# Nanobody Recognition of a DUF3293 Domain: Reading an Interface Through Its Mutations

The target was a DUF3293 domain-containing protein from *Propionivibrio*; the sequence used may be one domain of it. The binder was a nanobody of 119 residues.

Target sequence: MKTNVLDASFRATSYQVETSDGVFRLRIGEMHPEFDNFLRRLELSCWGVITAYNPGRVLREEDNAERQIRLLERIEELGWPHFPACNIADDDLWPVEPGYLLLQVREMAVCHLAAEFDQSACVCGDTGAAPRLVWI

Starting nanobody sequence: QVKLQESGGGLVQPGGSLRLSCASSVPISSLNKMGWYRQAPGKQRELVAGIWRYIGPNYADSVKGRFTISRDDAKNTVFLQMNSLTTEDTAVYYCNAGKFEDDDIEQYWGQGTQVTVSS

The two are predicted to dock like this:
């Protein structure tokens, strides 16, 4: 469910992706020229960032780790190229949430997988455009 | 249409080695990813190793250090060198390729080759 507080929280977050070309910190609504160059070099047109952590509520670390294992298994089954990522809230009190950068995966497919793990939103983008927040 | 043909499977003893080959009907330089999956009886198909264009190889944790994926663009072939095999490696091994199409990945699969590790 979208709320003004939840929307602000997702936007007050850096989406760090750890790629073969280096580490990029992405922000919703802000172009990242070096990440865009990475996408163009690999001839990619779209991408997403997803996590299985804390689906609408904070879970124990053991439960989150198990969910993240299942997420990776699903990504590999689907055959999607991916890199490690993590969500780093501007609020230092919120724990870092590990995730994955998904390459050449359409917004609808990213959202479908995020819904499978009970997430409220995910971050998606197209080459040449800023990252956008997508509500599920 | 991309057609993939695996070869090199067979019976091998634990600790042994095998080399799988996957021949492509198109230049592999035109493909965005190639890789190997495997499926053991009663289990889901799982990634073994992959190569994405412009990116180095990646491996499942269970095979790291034992398996090596490589490509030969001149032969339009991708290889999987499998060393230090155990019975847990027994499976049908499938070649996989992907081609980026706009906002999607079109994937292609070979018929599979059986690898059996048994004493």
């Amino acid at each position: 469910m979208k709320t003004n507080v939840l929307d602000a929280s997702f936007r007050a977050t850096s989406y760090q992706v750890e790629t073969s070309d280096g580490v990029f910190r992405l922000r919703i609504g802000e172009m990242h020229p070096e990440f865009d160059n990475f996408l163009r070099r690999l001839e990619l047109s779209c991408w997403g960032v997803i996590t299985a952590y804390n689906p609408g509520r904070v879970l124990r670390e053991e439960d989150n780790a198990e969910r993240q294992i299942r997420l990776l298994e699903r990504i590999e089954e689907l055959g999607w190229p991916h890199f490690p990522a993590c969500n780093i809230a501007d609020d230092d009190l919120w724990p870092v949430e590990p995730g994955y950068l998904l390459l050449q995966v359409r917004e609808m497919a990213v959202c479908h997988l995020a819904a499978e793990f009970d997430q409220s939103a995910c971050v998606c983008g197209d080459t040449g455009a800023a990252p956008r927040l997508v509500w599920i | 249409q991309v057609k993939l043909q695996e070869s090199g499977g067979g019976l091998v003893q634990p600790g042994g080695s095998l080399r799988l080959s996957c021949a492509s009907s198109v230049p592999i330089s035109s493909l965005n990813k190639m890789g190997w999956y495997r499926q053991a009886p009663g289990k889901q198909r799982e990634l073994v190793a992959g190569i994405w264009r412009y990116i180095g190889p990646n491996y499942a944790d269970s095979v790291k250090g034992r398996f090596t994926i490589s490509r030969d663009d001149a032969k339009n072939t991708v290889f999987l060198q499998m060393n230090s095999l155990t019975t847990e490696d027994t499976a049908v091994y499938y070649c996989n390729a992907g081609k980026f199409e706009d906002d999607d990945i079109e994937q292609y699969w070979g018929q599979g080759t059986q690898v059996t590790v048994s004493s």

Structures and binding outcomes alike were computed, not measured. Whether any of these designs really binds is unknown.

## The site and the starting interface

Residues were numbered sequentially along each chain, so nanobody positions may differ from standard antibody schemes. In the starting model, the nanobody covered three neighboring patches of the target.

The first was a greasy patch with the target's L42 and F83 at its center. The binder's Y54 and I55, both in CDR2, lay against it, while R53 beside them formed a salt bridge with the target's E43. The second was the turn made by the target's G79, W80 and P81. Here the binder's K33 (CDR1) hydrogen-bonded to the backbone of G79, W52 (CDR2) covered P81, and Q107 (CDR3) hydrogen-bonded to the backbone of L78. The third was a more polar edge containing the target's S45, Q104 and R106, met by CDR3 through F100, D102, D103 and I105.

Each variant below was compared with the parent sequence, meaning the best design up to that point. A variant became the new parent only if its predicted affinity was higher. Before reading each outcome, it was worth asking what the old side chain did and whether the new one could do the same.

## CDR1 and CDR2 over the greasy patch and the turn

The first variant combined K33→G in CDR1 with Y54→I in CDR2. K33 had hydrogen-bonded to the backbone of the target's G79, and Y54 had rested on the target's L42. Predicted affinity was about the same, so the parent sequence was kept. G33 made no steady contact, while I54 touched the target's L42 and L103. One loss and one gain may have offset each other, since glycine has no side chain to reach with and isoleucine is greasy like its new neighbors.

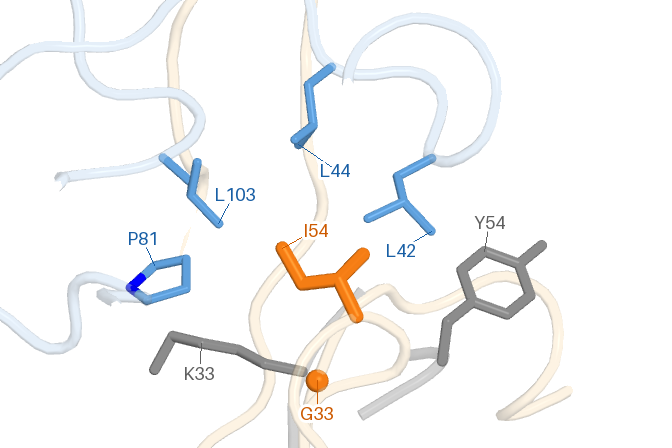
Close-up of K33→G and Y54→I, with the old side chains in gray, the new ones in orange and the target's L42, L44, P81 and L103 in blue. In every panel, a dashed line is a polar contact in that particular model; the description keeps to bonds found in a majority of the models.

The next variant carried one mutation, W52→V, in CDR2. The tryptophan had covered the target's P81. Predicted affinity was far lower, and the parent sequence stayed. The model no longer placed the binder reliably, so no new contacts could be read. Valine is much smaller than tryptophan, and it probably left P81 poorly covered.

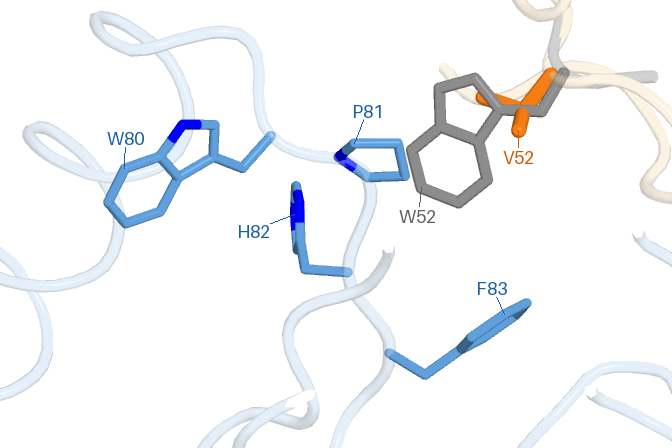
Close-up of W52→V laid onto the parent's pose, with the target's W80, P81, H82 and F83.

The third variant paired Y54→G in CDR2 with I105→L in CDR3. Y54 had lain on the target's L42, and I105 on the target's P81 and Q104. Predicted affinity was higher, and this double mutant became the new parent sequence. G54 only grazed the target's R41 and L42, and L105 now met G79. Elsewhere, the binder's D103 gained a hydrogen bond to the target's Q104, while F100 lost its contact with L44. These contacts did not clearly account for the gain, and the two mutations could not be separated. The result did suggest that a large aromatic side chain at 54 was dispensable.

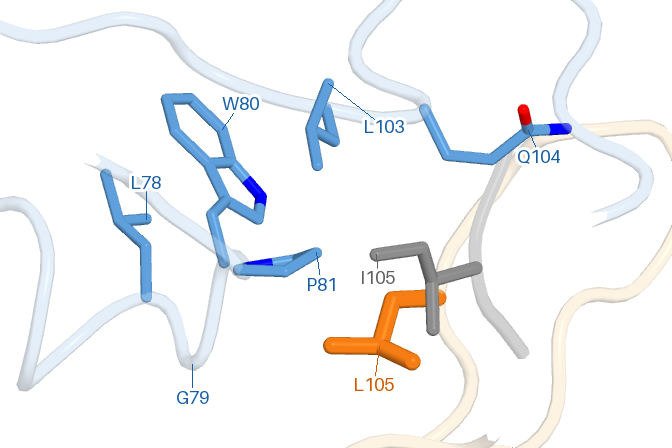
Close-up of I105→L, with the target's L78, G79, W80, P81, L103 and Q104.

## CDR3 at the polar edge, and position 52 at the turn

The next variant changed two CDR3 residues, F100→H and D103→R. In the parent, F100 packed against the target's P81 and Q104. D103 hydrogen-bonded to the target's S45 and Q104 and lay against R106. Predicted affinity was much lower, and the parent sequence was retained. No trustworthy pose emerged. Histidine is more polar than phenylalanine and may have suited the greasy part of this contact less well, but the pairing left the blame unassigned.

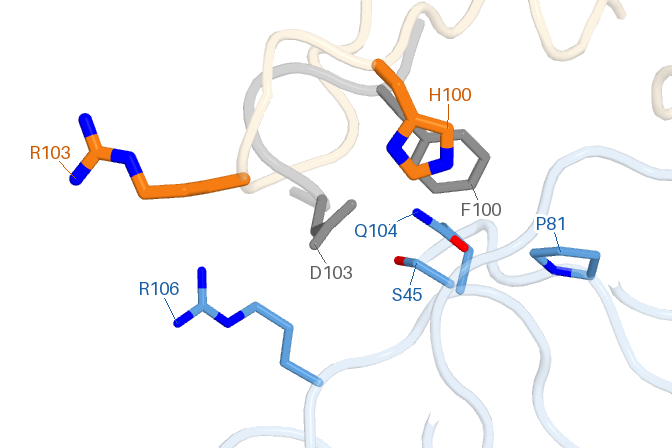
Close-up of F100→H and D103→R laid onto the parent's pose, with the target's S45, P81, Q104 and R106.

W52→I in CDR2 was then combined with D103→L in CDR3. By this stage W52 touched all three residues of the target's turn, G79, W80 and P81, while D103 kept its polar contacts with S45 and Q104. The variant fell far behind in predicted affinity and was not carried forward. Its placement was unreliable. Leucine cannot form the side-chain hydrogen bonds that aspartate had made, which may have contributed, though W52→I could have mattered as much.

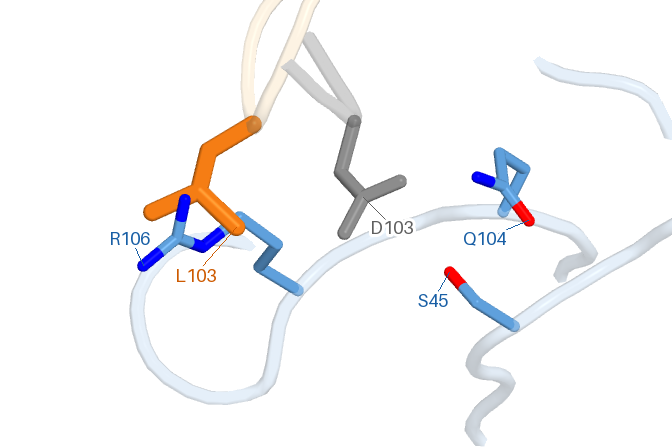
Close-up of D103→L laid onto the parent's pose, with the target's S45, Q104 and R106.

Position 52 was next changed alone, W52→L, again replacing the tryptophan that covered the target's G79, W80 and P81. Predicted affinity was higher, and W52→L joined the parent sequence. The whole pose shifted. L52 kept its contact with P81, the binder's K33 now hydrogen-bonded to the backbone of G79 and lay against P81, and the framework residue Y37 packed on G79. In exchange, Y37 lost its hydrogen bond to the backbone of E76, and D103 lost its contacts with Q104 and R106. Leucine is smaller than tryptophan but still greasy, so it may have let the binder settle closer to the turn while still covering the proline.

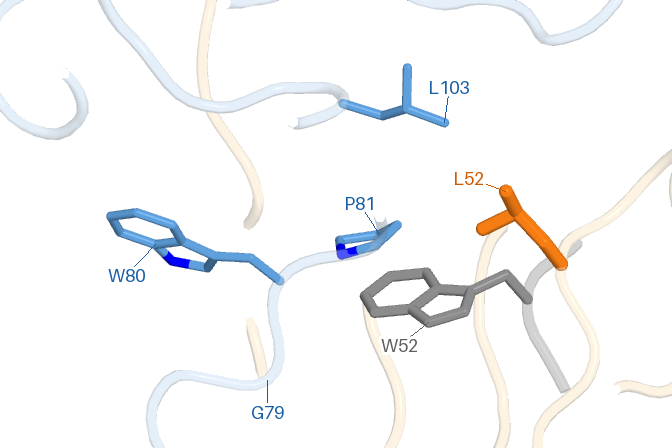
Close-up of W52→L, with the target's G79, W80, P81 and L103.

Two CDR3 mutations followed together, F100→L and D102→E. F100 now lay against the target's L44 and Q104, while D102 made only slight contact with S45 and R106. Predicted affinity was far lower, and the parent sequence stood. The model gave no dependable interface. D102→E kept the negative charge, whereas F100→L removed an aromatic ring, so the latter was the more natural suspect, though this pair could not prove it.

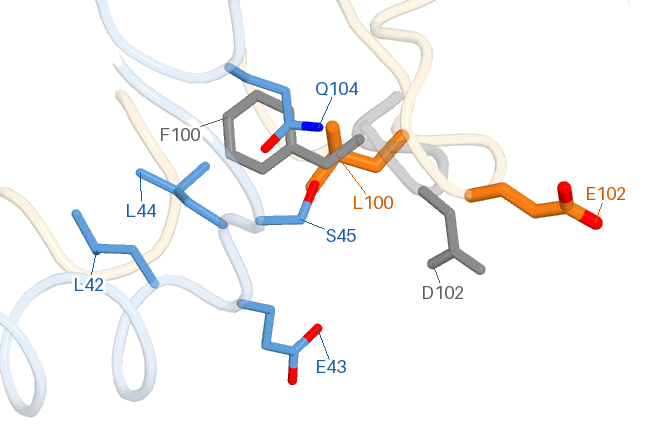
Close-up of F100→L and D102→E, with the target's L42, E43, L44, S45 and Q104.

## Q107, K33 and the loops around the turn

Q107→S shortened a CDR3 side chain that had hydrogen-bonded to the backbone of the target's L78 and packed against G79. Predicted affinity dropped sharply, and the parent sequence was unchanged. The variant could not be placed with confidence. Serine is polar too, but it is shorter than glutamine and probably could not span the same distance.

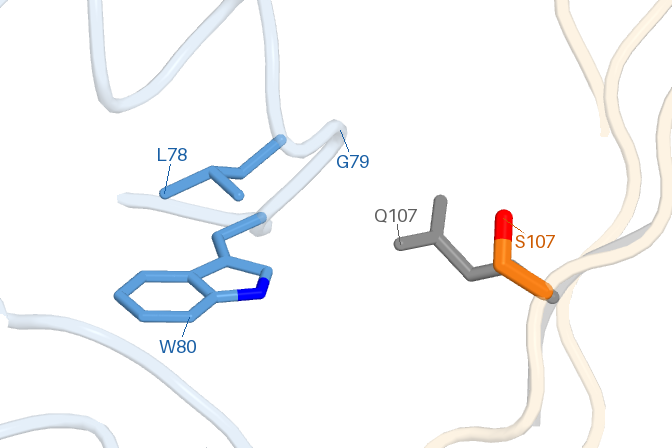
Close-up of Q107→S laid onto the parent's pose, with the target's L78, G79 and W80.

K33→P tested CDR1 on its own. In this parent, K33 hydrogen-bonded to the backbone of the target's G79 and lay along P81. Predicted affinity was again much lower, so lysine stayed. No reliable contacts were modelled. Proline has no polar group on its side chain to replace the lysine's hydrogen bond. K33→G had also removed that bond without a clear penalty, but in an earlier pose and alongside Y54→I.

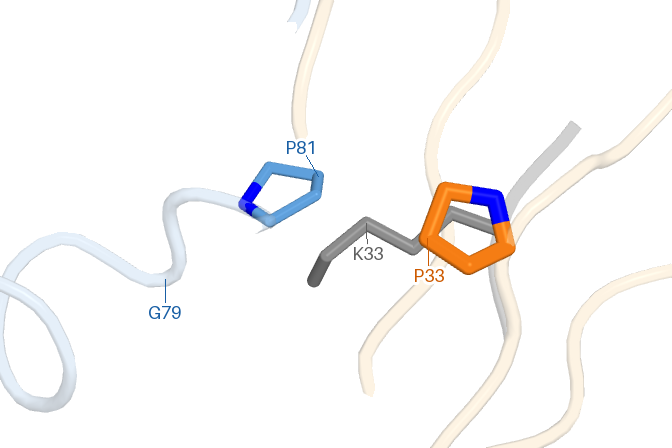
Close-up of K33→P laid onto the parent's pose, with the target's G79 and P81.

The next variant joined N32→K in CDR1 with I55→V in CDR2. N32 made only light contact with the target's L42 and E43, while I55 was set against S20, L42 and F83. The outcome was a far lower predicted affinity, and neither mutation was kept. The pose was not dependable. Valine is slightly smaller than isoleucine and may have filled the greasy patch less fully, yet the contacts did not explain so large a drop.

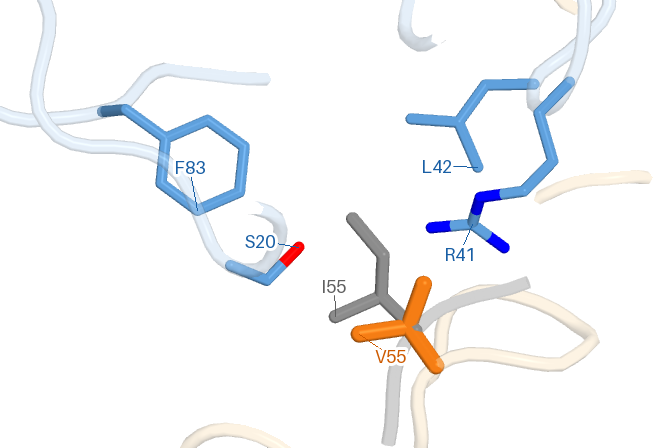
Close-up of I55→V laid onto the parent's pose, with the target's S20, R41, L42 and F83.

Arginine was then introduced at two places, G54→R in CDR2 and Q107→R in CDR3. The backbone of G54 had hydrogen-bonded to the target's R41, and Q107 had held the backbone of L78. Predicted affinity was far lower, leaving the parent sequence in place. There was no clear model to read. An arginine at 54 would have put a second positive charge near R41, a plausible source of repulsion, but either mutation could have been responsible.

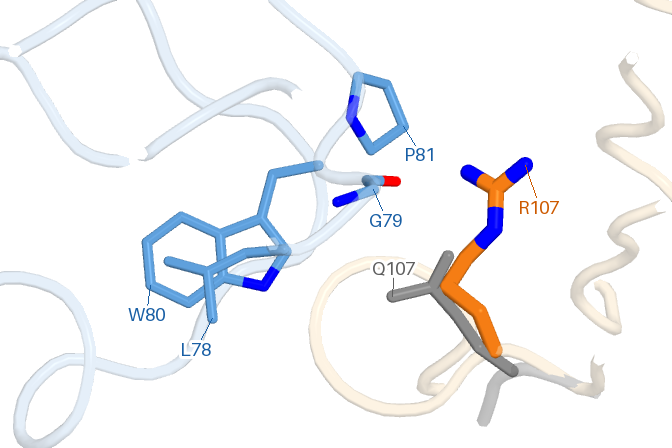
Close-up of Q107→R laid onto the parent's pose, with the target's L78, G79, W80 and P81.

## The acidic stretch of CDR3

E101→D and D104→R came next, side by side with the target's Q104 and R106. The backbones of E101 and D104 had both hydrogen-bonded to Q104, and the D104 side chain had also formed a salt bridge with R106. Predicted affinity was much lower, and the parent sequence was kept. The new arrangement was not modelled reliably. D104→R replaced attraction to R106 with like charge, a likely problem, while E101→D changed length but not charge.

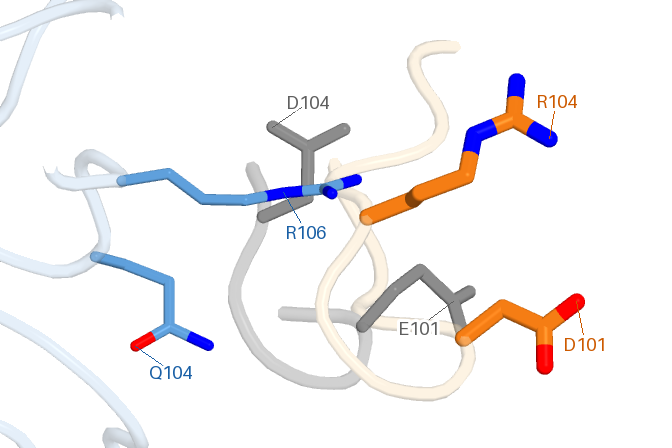
Close-up of E101→D and D104→R, with the target's Q104 and R106.

Two neighboring acids were then made greasy, D103→M and D104→L. D103 had hydrogen-bonded to the target's S45 through both side chain and backbone, and to R106 through its backbone, although its negative charge sat close to the target's D126. D104 had its salt bridge with R106. Predicted affinity fell by a large margin, and both acids were retained. The interface could not be modelled with confidence. Neither new side chain could replace the lost charge pairing with R106, which may have outweighed any relief near D126.

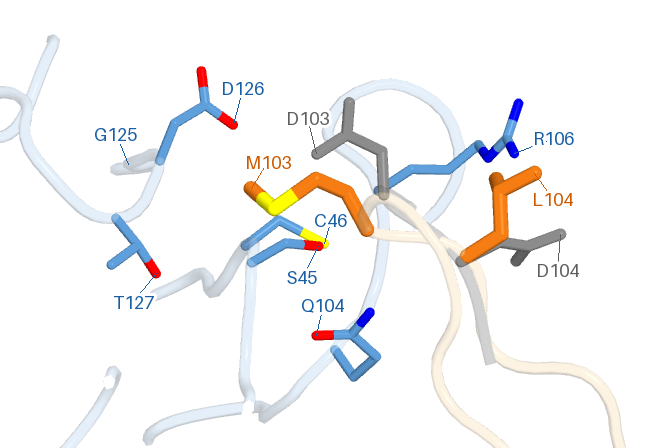
Close-up of D103→M and D104→L laid onto the parent's pose, with the target's S45, C46, Q104, R106, G125, D126 and T127.

R53→Y in CDR2 was paired with D103→E in CDR3. R53 had held its salt bridge with the target's E43, and D103 had the same mixed surroundings as before, S45 on one side and D126 close by. Predicted affinity was far lower, so the parent sequence remained. No firm pose resulted. Tyrosine carries no positive charge to pair with E43, and glutamate kept the like charge near D126; the two effects could not be told apart.

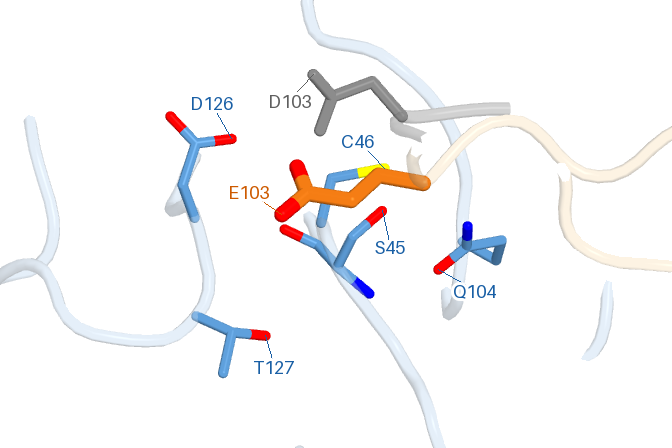
Close-up of D103→E laid onto the parent's pose, with the target's S45, C46, Q104, D126 and T127.

## F100, K33 and the two ends of the contact

F100→L returned, this time alone. The phenylalanine still lay against the target's L44 and Q104. Predicted affinity was far lower, and F100 was kept. The binder was not placed dependably. This variant isolated the mutation: losing the ring at 100 was enough for a large predicted loss, although leucine is also greasy. The aromatic side chain's size or flat shape probably mattered here.

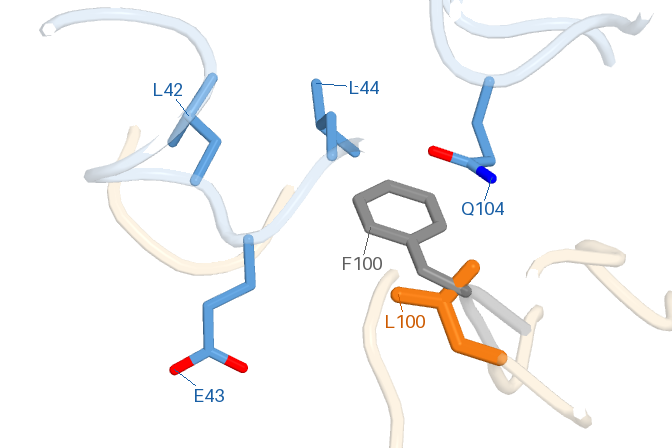
Close-up of F100→L, with the target's L42, E43, L44 and Q104.

K33→F exchanged the CDR1 lysine for a large aromatic residue at the target's G79 and P81. Predicted affinity was much lower, and the parent sequence was unchanged. Once more, no contacts could be trusted. Phenylalanine could have lain against P81, but it cannot form the side-chain hydrogen bond to the backbone of G79, so grease alone was probably not a substitute.

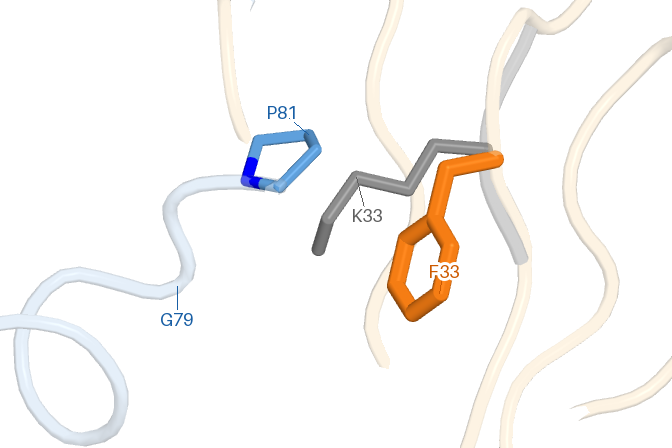
Close-up of K33→F laid onto the parent's pose, with the target's G79 and P81.

The next variant combined I55→L in CDR2 with D103→R in CDR3. I55 had filled the greasy patch at the target's S20, L42 and F83. D103 had hydrogen-bonded to S45 and R106 while its charge sat close to D126. Predicted affinity was higher, and both mutations entered the parent sequence. L55 kept L42 and F83 and now touched D21. R103 formed a salt bridge with D126, packed against C46 and kept a backbone hydrogen bond to S45, while D104 lost its packing on R106. Trading like charge for opposite charge beside D126 was a reasonable explanation, though I55→L may have contributed. The earlier D103→R variant had carried F100→H and started from a different pose.

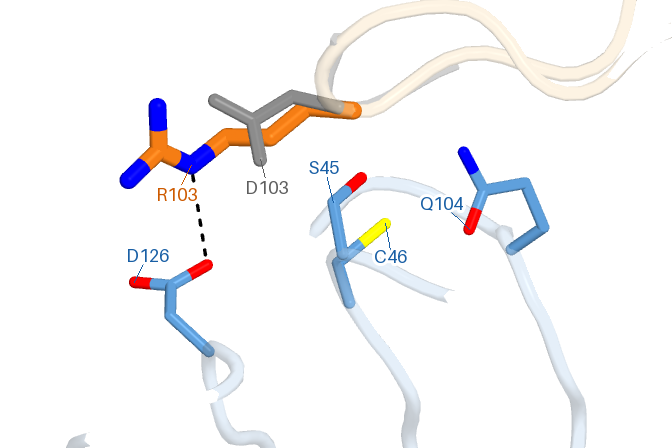
Close-up of D103→R, with the target's S45, C46, Q104 and D126.

F100→V and D104→H were then tried together in CDR3. F100 packed on the target's L44 and Q104, and the backbone of D104 hydrogen-bonded to Q104. Predicted affinity was far lower, and the parent sequence stood. The pose was unreliable. Valine is smaller than phenylalanine and has no ring, in keeping with the loss seen for F100→L alone; the effect of D104→H remained unknown.

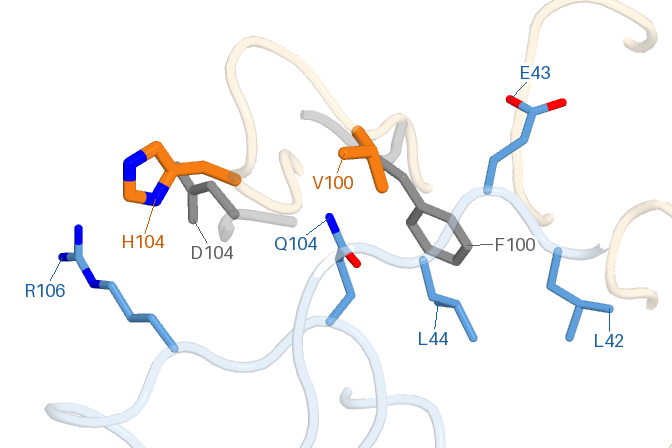
Close-up of F100→V and D104→H laid onto the parent's pose, with the target's L42, E43, L44, Q104 and R106.

## The assembled interface

The best design overall was the parent sequence that carried W52→L, Y54→G, I55→L, D103→R and I105→L. Its predicted affinity was far higher than that of the starting nanobody, and its interface was modelled with confidence.

Best nanobody sequence: QVKLQESGGGLVQPGGSLRLSCASSVPISSLNKMGWYRQAPGKQRELVAGILRGLGPNYADSVKGRFTISRDDAKNTVFLQMNSLTTEDTAVYYCNAGKFEDRDLEQYWGQGTQVTVSS

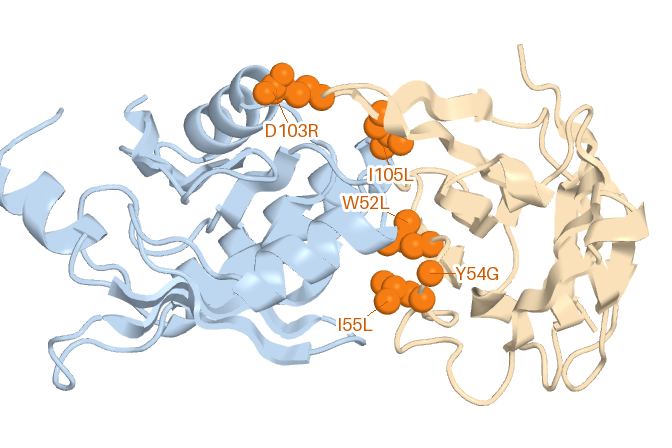
The whole final complex, with the target in pale blue, the binder in pale orange and the side chains that differ from the start as orange spheres.

## What this target wanted from a binder

At the target's G79–P81 turn, the predictions favored a compact, greasy leucine at 52. Valine alone scored far lower, and isoleucine did so in company with another mutation. They also favored a lysine at 33 that could hydrogen-bond to the backbone of G79: proline and phenylalanine each failed alone, although glycine had been tolerated in the starting pose beside Y54→I. Glutamine at 107 was favored for its reach to the backbone of L78. Serine was too short a replacement, by inference, and arginine was tested only in a pair.

At the greasy patch, the predictions favored a leucine at 55 against L42 and F83, with the caution that it arrived together with D103→R. Position 54 needed no large side chain, and glycine served well there. Keeping R53 opposite E43 was the sensible choice, though its replacement was never tested alone.

Along the polar edge, phenylalanine at 100 was the clearest requirement: leucine alone brought a large predicted loss, and histidine and valine fared no better in pairs. Arginine at 103 suited the acidic D126 in the best design, whereas leucine, methionine and glutamate there all appeared in variants that lost ground, each with a partner mutation. Aspartate at 104 was best left alone, since every variant that changed it scored far lower, again always in pairs.

The broader lesson was to match charge to charge at E43 and D126, to keep the side chains that reached the backbone of L78 and G79, and to avoid trimming the ring at 100. Greasy residues were not interchangeable: at 52 and 100 alike, size and shape seemed to decide the predicted outcome.